Side-chain swaps in a minibinder against a glutathione transferase

The surface this binder covered was a mostly helical face of a mammalian glutathione transferase, with greasy side chains lying among charged ones. The binder, 63 residues long, laid two helices and a short tail across it. Every structure and outcome here came from a computer prediction, with no experimental check.

Target sequence: MCLSFRIDMYTEGIIDLYELFMCVLVTPDKKDTRMALIKDRRQNYYFPVFEKVLKSHGQDYLAGNKLSRADIHLVELLYCVEEVDASLLAAFPLLQALKTKISNLPNVKTFL

Starting binder: MSEEERGRRIAEAFAEFKDLRGRFRKLIRQFNGSKDEKERERLAKMAREVLREMQQVASKVPN

The two are predicted to dock like this:
Amino acid sequence: MCLSFRIDMYTEGIIDLYELFMCVLVTPDKKDTRMALIKDRRQNYYFPVFEKVLKSHGQDYLAGNKLSRADIHLVELLYCVEEVDASLLAAFPLLQALKTKISNLPNVKTFL
Amino acid sequence: MSEEERGRRIAEAFAEFKDLRGRFRKLIRQFNGSKDEKERERLAKMAREVLREMQQVASKVPN
């Protein structure tokens, strides 16, 4: 499977996660929004999958050793997740490391 | 595409993200501080639109 196809596949998964985030984390329903998020199999499936991707190759980024569009989609979502509830990332240290790595890039750091 | 051009396009995306992220933060804070269900629904709709704009910005970043 070529690099471009993998990047597109990861990007599609992250876009699905955006849809979940939009529907669950910012709904007006107050008390059960956190429980709905926790029980939603789609979100609980995608974060562990991306964590496992990073663990499997041991490199800095989703597609390997080079930053790609998929990483940009993911990290932007991770900032938004943190704004709502940072504890949602506690189980995913490699996603947190990816976020930190990207945050410290010179072309990114200026705009954080 | 050259590495310099790719870096510039990434920087442009993050400049847009900075504005969108600030707007998202404000909306979430207003949402959390409101007890008016109509206002909360309006704020949630606005926050979802900011997330859509973020997705559109990220889609402009090259592979």
């Amino acid at each position: 499977m070529c690099l471009s196809f993998r990047i597109d596949m990861y990007t599609e998964g992250i876009i699905d996660l955006y849809e979940l985030f939009m529907c669950v984390l910012v709904t007006p329903d107050k008390k059960d929004t956190r429980m709905a998020l926790i029980k939603d199999r789609r979100q609980n499936y995608y974060f562990p999958v991306f964590e496992k991707v990073l663990k499997s190759h041991g490199q800095d980024y989703l597609a390997g050793n080079k930053l790609s569009r998929a990483d940009i989609h993911l990290v932007e979502l991770l900032y938004c997740v943190e704004e709502v509830d940072a504890s949602l990332l506690a189980a995913f240290p490699l996603l947190q490391a990816l976020k930190t790595k990207i945050s410290n890039l010179p072309n990114v750091k200026t705009f954080l | 595409m050259s590495e310099e051009e790719r870096g510039r396009r990434i920087a442009e995306a993050f400049a847009e993200f900075k504005d969108l992220r600030g707007r998202f933060r404000k909306l979430i804070r207003q949402f959390n501080g409101s007890k008016d269900e109509k206002e909360r629904e309006r704020l949630a709709k606005m926050a979802r639109e900011v997330l859509r704009e973020m997705q559109q910005v990220a889609s402009k970043v090259p592979n």

Each step made several swaps in the parent, meaning the best binder so far.

Here's the takeaway for Ile10 to Val with Phe24 to Ser, both in the first helix: predicted binding fell sharply. Val10 gained contact with the target's Ile72 and Val108. But Phe24 had rested against the target's Phe21, Cys80, Glu83 and Val84, whereas Ser24 only grazed its Met22. Losing that broad nonpolar contact probably outweighed the gain.

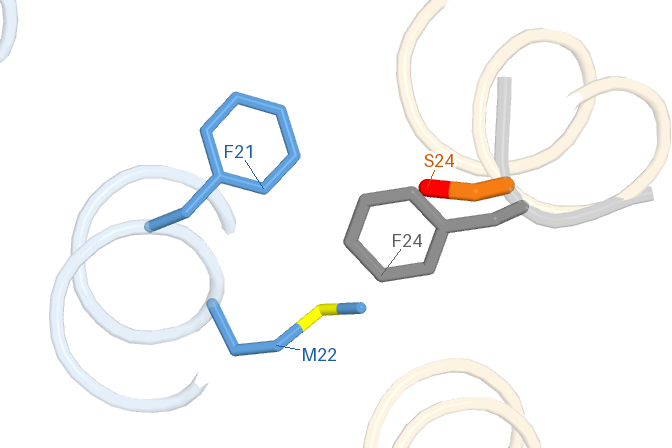
Phe24 to Ser near target Phe21 and Met22, with the old binder laid onto the new pose (old side chain gray, new orange, target blue). These views use one predicted model apiece and draw its polar contacts as dashes; the text follows the consensus of the predictions, so the two can differ.

Note that Ala11 to Glu with Phe14 to Tyr was expected to weaken the complex greatly. In the first helix, Ala11 had brushed the target's Asn107 and Phe111, and Phe14 had nestled among its Ile72, Val75, Val108 and Phe111. The variant could not be placed reliably. A charge and a hydroxyl may both have suited this oily patch poorly.

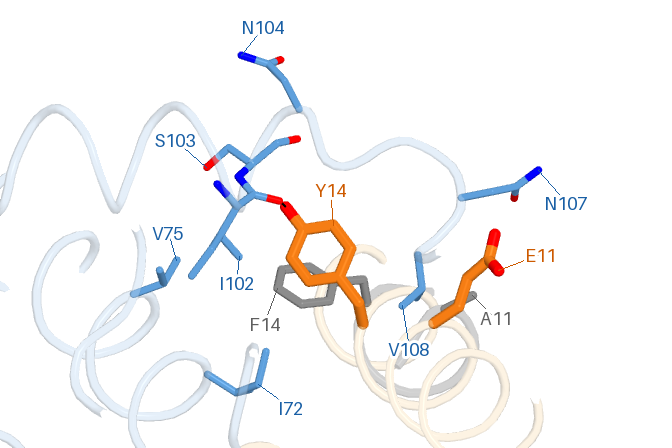
Phe14 to Tyr and Ala11 to Glu, with target Ile72, Val75, Asn107 and Val108.

Judged against the parent, Ala11 to Ser, Arg21 to Met, Ala47 to Gly and Met54 to Glu gave much poorer predicted binding. Arg21 had leaned on the target's Tyr79 and Met54 on its Cys80, while Ala47 had no steady partner. No dependable pose emerged. Glu54 perhaps brought charge into a nonpolar contact, and glycine could have loosened the second helix.

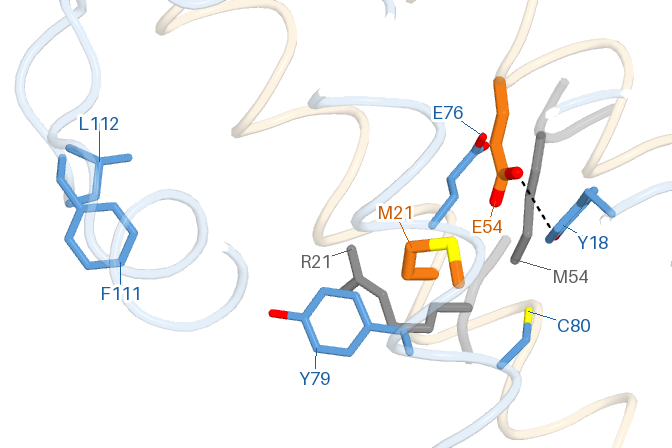
Arg21 to Met and Met54 to Glu, with target Tyr18, Glu76, Tyr79 and Cys80.

The takeaway for Ala11 to Leu with Val61 to Ala was a steep drop in modelled binding. Val61, in the tail, had covered the target's Arg69 and Ile72. The new placement was uncertain, but alanine would offer less cover there, and leucine might crowd position 11.

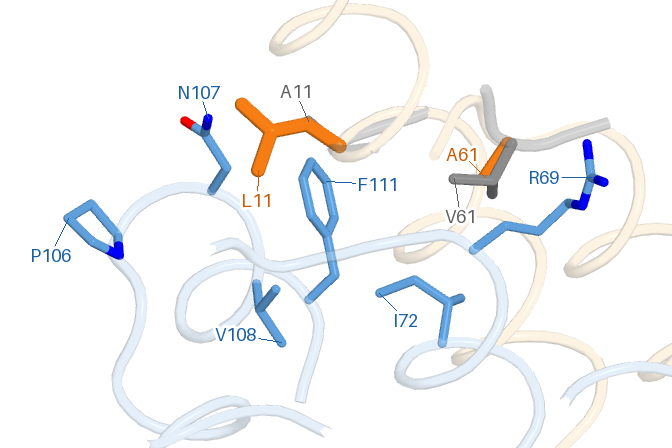
Ala11 to Leu and Val61 to Ala on the earlier design's pose, near target Arg69, Ile72, Asn107 and Phe111.

Note that Ile10 to Trp, Ala11 to Asp, Ala15 to Gly and Arg48 to Trp were predicted to weaken the complex severely. Ala15 had touched the target's Phe111, and Arg48, in the second helix, its Met22 and Val26. Without a trustworthy pose, I couldn't separate the effects of added bulk, new charge and a more flexible helix.

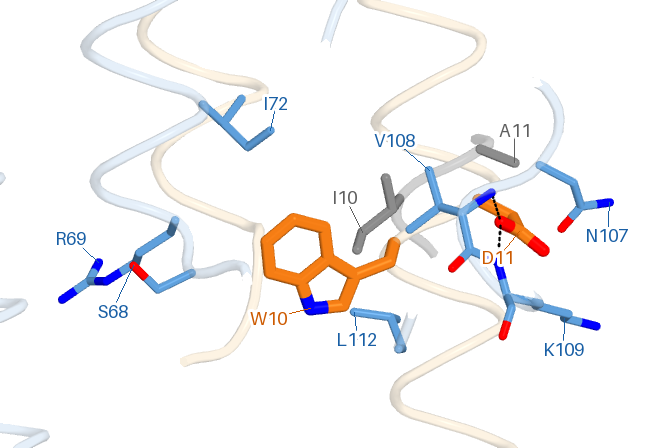
Ile10 to Trp and Ala11 to Asp, with target Ser68, Ile72, Asn107 and Val108.

Against the parent, Ala15 to Trp, Arg29 to Lys, Arg48 to Lys and Ala58 to Leu greatly diminished computed binding. The fit was unresolved. The lysines preserved charge, so I suspected the enlarged alanines: Ala15 had sat against the target's Phe111, and Ala58, at the end of the second helix, against its His73.

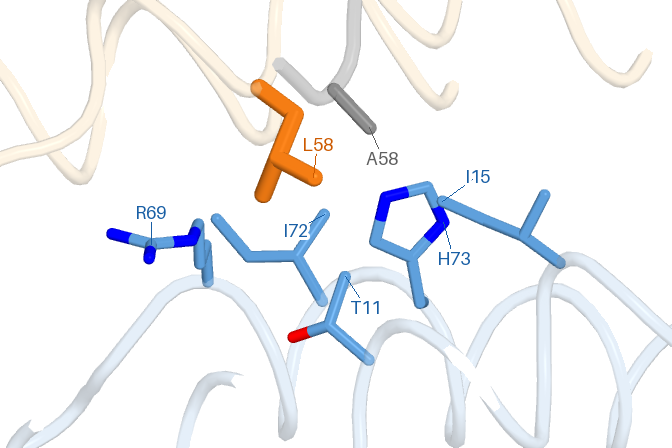
Ala58 to Leu, with target Ile15, Arg69, Ile72 and His73.

Here's the takeaway for Phe17 to Trp, Arg40 to Ile, Glu41 to Met and Met54 to Leu: predicted binding deteriorated badly. Positions 40 and 41 had contributed little contact, whereas Phe17 had lain across the target's Ile72 and Glu76. No firm pose resulted. A bigger ring at 17 or a branched chain at 54 may have fitted awkwardly.

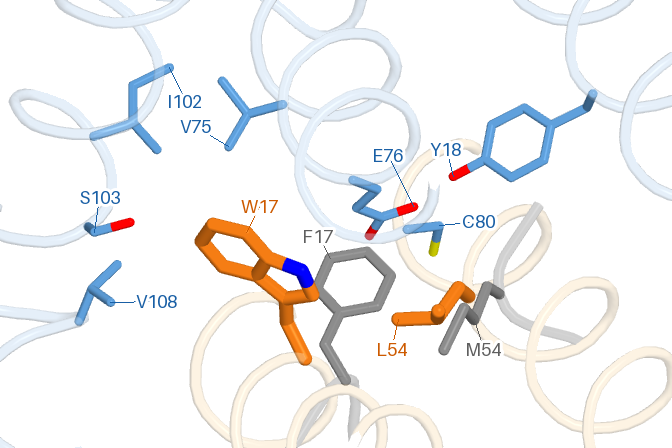
Phe17 to Trp and Met54 to Leu, with target Tyr18, Val75, Glu76 and Cys80.

Note that Phe17 to Trp, Arg25 to Asp, Ile28 to Tyr and Arg52 to Val were expected to leave a far weaker complex. Trp17 reached further, adding the target's Val75 and Tyr79 and a hydrogen bond to its Glu76. However, Arg25's salt bridge to the target's Glu83 gave way to neighboring negative charges, a likely penalty. The binder shifted, and its Ala15 and Lys18 left the target's Phe111.

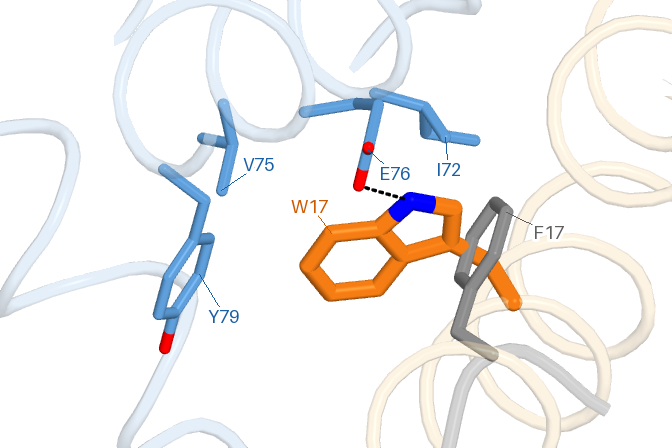
Phe17 to Trp, with target Ile72, Val75, Glu76 and Tyr79.

Compared with the parent, Arg6 to Gly, Phe17 to Arg, Arg21 to Thr and Ser59 to Asn cut predicted binding heavily. Arg6, early in the first helix, had hydrogen-bonded to the backbone of the target's Leu67, which a side-chain-free glycine could not reproduce. Removing Phe17's ring and Arg21's reach plausibly added to the cost, though the pose was too uncertain to tell.

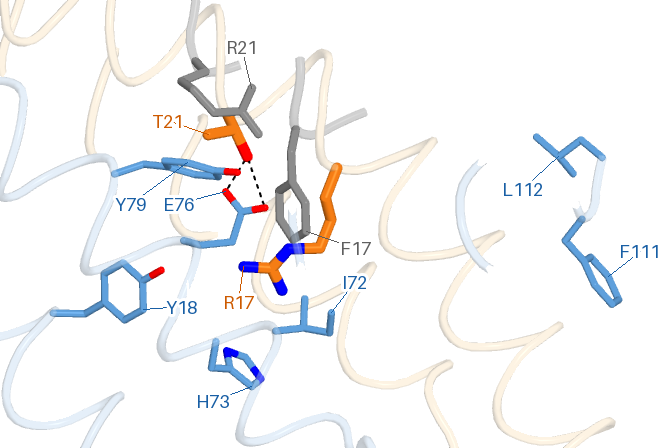
Phe17 to Arg and Arg21 to Thr, with target Ile72, Glu76 and Tyr79.

The takeaway for Ala11 to Glu, Phe24 to Leu, Glu41 to Tyr and Leu51 to Asn was much worse modelled binding. The binder moved, with Glu11 hydrogen-bonding to the target's Asn107 and Asn51 to its Tyr18. Yet Leu51, in the second helix, had adjoined the target's Phe21, Met22 and Cys80, and Leu24 traded Phe24's broad contact for Met22 alone. The new bonds apparently could not repay the lost nonpolar packing.

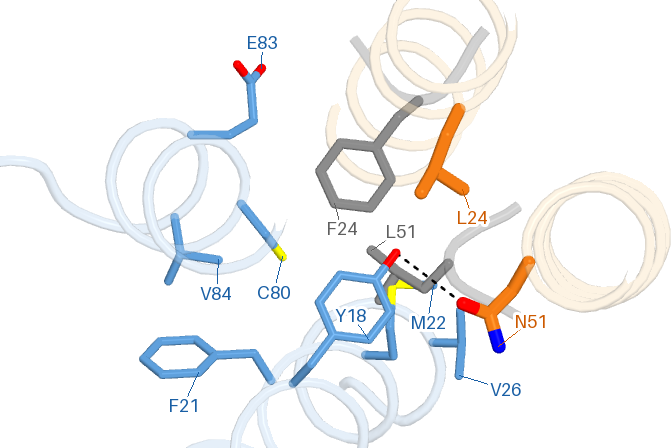
Phe24 to Leu and Leu51 to Asn, with target Tyr18, Phe21, Met22 and Cys80.

Note that Ala11 to Leu with Phe31 to His was predicted to weaken the complex greatly. Phe31, late in the first helix, had rested on the target's Pro28, and histidine offered a more polar ring. No pose was convincing. Every replacement of Ala11 had accompanied a large loss, suggesting a preference for alanine, though none was tested alone.

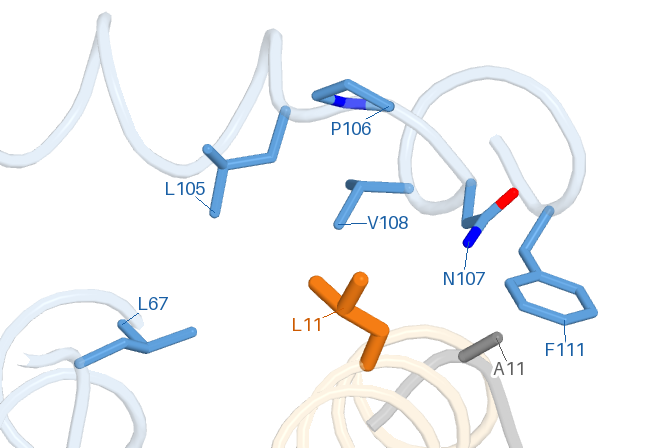
Ala11 to Leu, with target Leu67, Asn107, Val108 and Phe111.

Judged against the parent, Ala58 to Leu with Asn63 to Phe gave far lower predicted affinity. Asn63, at the tail's tip, had hydrogen-bonded to the target's Ser4 and Arg69. A phenyl ring could not make such bonds, and Leu58 may have been too bulky, but the placement was unreliable.

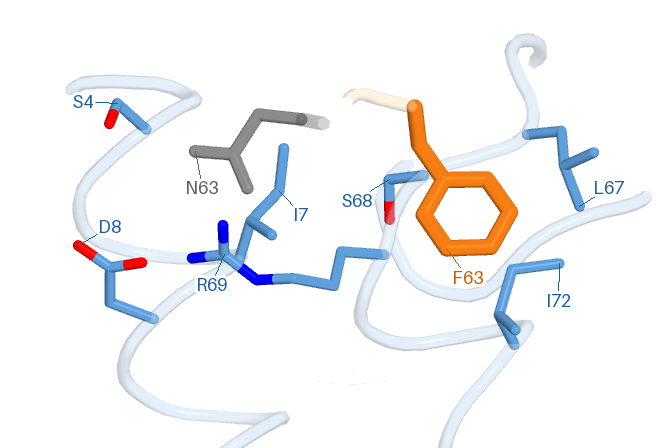
Asn63 to Phe on the earlier design's pose, near target Ser4, Ile7 and Arg69.

Here's the takeaway for Arg21 to Lys, Arg25 to Lys, Arg40 to Glu and Ala58 to Leu: computed binding dropped steeply. The model settled on no clear arrangement. The lysines kept their charge but lacked arginine's flat head, which may have mattered beside the target's Tyr79 and Glu83. Leu58 was again a suspect.

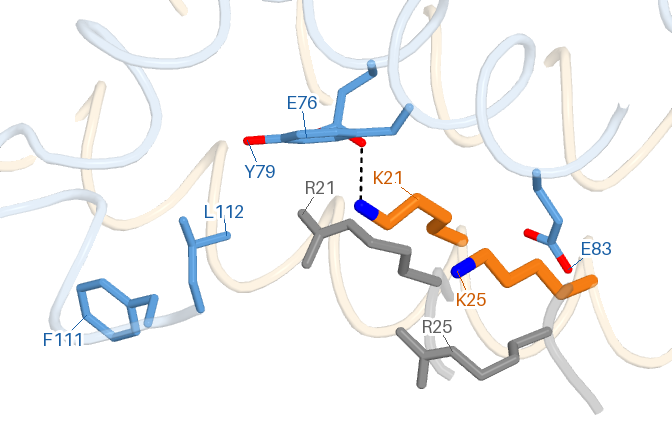
Arg21 to Lys and Arg25 to Lys, with target Glu76, Tyr79 and Glu83.

Note that Leu51 to Val with Ser59 to Asp was expected to strengthen the complex, and this became the parent. Val51 stayed nonpolar, keeping the target's Met22 and exchanging its Phe21 and Cys80 for Tyr18. In the tail, Asp59 hydrogen-bonded to the target's His73, which serine had only skimmed. The binder's Phe31 and Ala44 also reached the target's Val26. Either swap could have driven the gain.

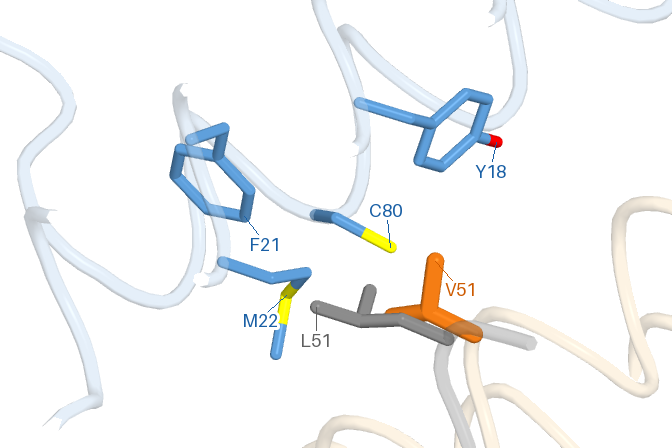
Leu51 to Val, with target Tyr18, Phe21, Met22 and Cys80.

Against that parent, Lys18 to Arg with Phe24 to Tyr diminished predicted binding, so neither was kept. Arg18 hydrogen-bonded to the backbone of the target's Phe111, where lysine had simply rested against that residue. Tyr24 held the target's Met22 and gained its Val26, but left Cys80, Glu83 and Val84. The binder's Ile28 also lost Val84, so reduced packing there was a plausible cause.

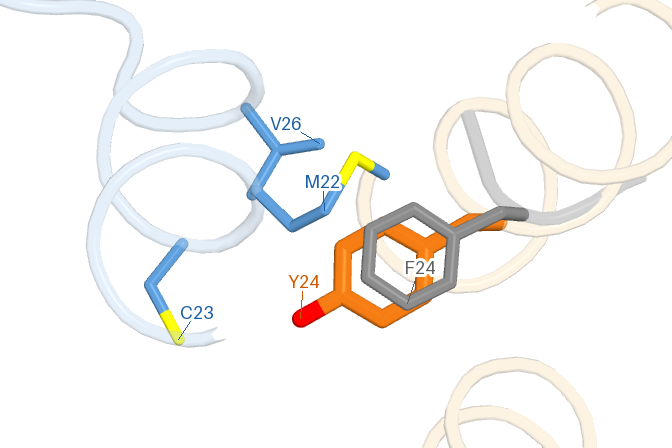
Phe24 to Tyr near target Met22, Cys23 and Val26, with the old binder laid onto the new pose.

The takeaway for Lys18 to Arg, Phe24 to Tyr, Ala47 to Thr and Gln55 to Ile was improved predicted binding, and all four were carried forward. Arg18 lay against the target's Phe111, and Tyr24 hydrogen-bonded to the backbone of its Met22. In the second helix, Thr47 reached the target's Val26, where alanine had only brushed Met22. Ile55 kept glutamine's contact with the target's Tyr18 and added its Ile15. Only Thr47 and Ile55 distinguished this from the previous step, so together they made the difference, probably through better nonpolar packing.

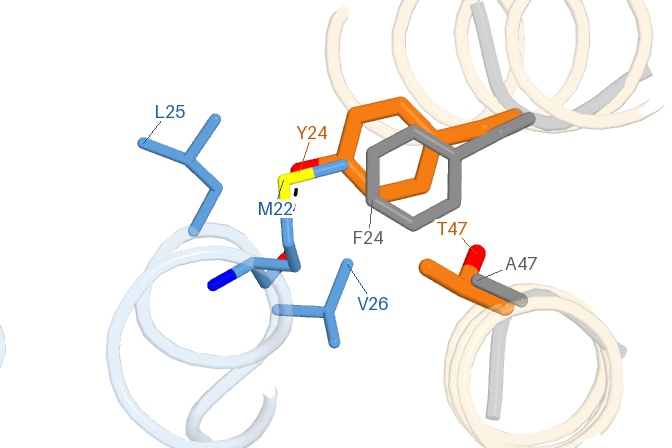
Phe24 to Tyr and Ala47 to Thr near target Met22, Leu25 and Val26, with the old binder laid onto the new pose.

Note that Phe14 to Leu with Arg18 to Asn was expected to weaken the complex greatly. Phe14 had spanned the target's Ile72, Val75, Tyr79, Ile102 and Val108. Leucine kept Ile72 and Val108 and picked up Leu105, while Asn18 left the target's Phe111 for Val108. The binder shifted, perhaps because the smaller side chains no longer filled this site.

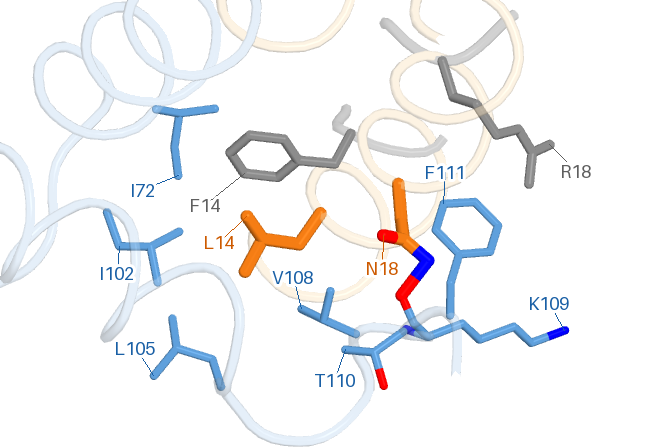
Phe14 to Leu and Arg18 to Asn, with target Ile72, Ile102, Val108 and Phe111.

The best design therefore carried Arg18, Tyr24, Thr47, Val51, Ile55 and Asp59. It had a confidently modelled interface and was predicted to bind far better than the start.

Final binder: MSEEERGRRIAEAFAEFRDLRGRYRKLIRQFNGSKDEKERERLAKMTREVVREMIQVADKVPN

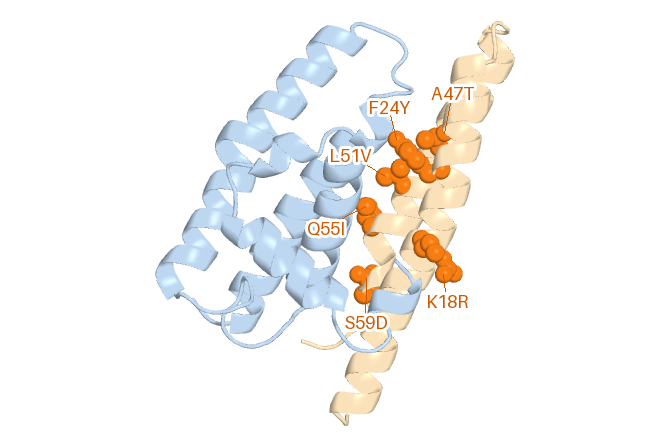
The final complex, with the target pale blue, the binder pale orange and side chains that differ from the start as orange spheres.

Since swaps always came in groups, single-position advice remained an inference. The predictions favored phenylalanine at binder positions 14 and 17, over the target's patch around Ile72, and alanine at 11, 15 and 58. They favored arginines at 21 and 25, which finally formed salt bridges with the target's Glu76 and Glu83, and a long basic side chain at 18 against its Phe111. At the ends, Arg6 and Asn63 supplied hydrogen bonds to the target's Leu67 and Arg69. Asp59 was retained, though its bond to the target's His73 was not among the final contacts.

Along the target's stretch from Ile15 to Val26, the predictions favored the binder's beta-branched Thr47, Val51 and Ile55, along with Met54 and a ring at 24, where tyrosine came out ahead only alongside Thr47 and Ile55. They disfavored designs that enlarged the close-lying alanines at 11, 15 or 58, gave up the interface rings, put an acid beside the target's Glu83, or traded broad nonpolar contact for isolated hydrogen bonds.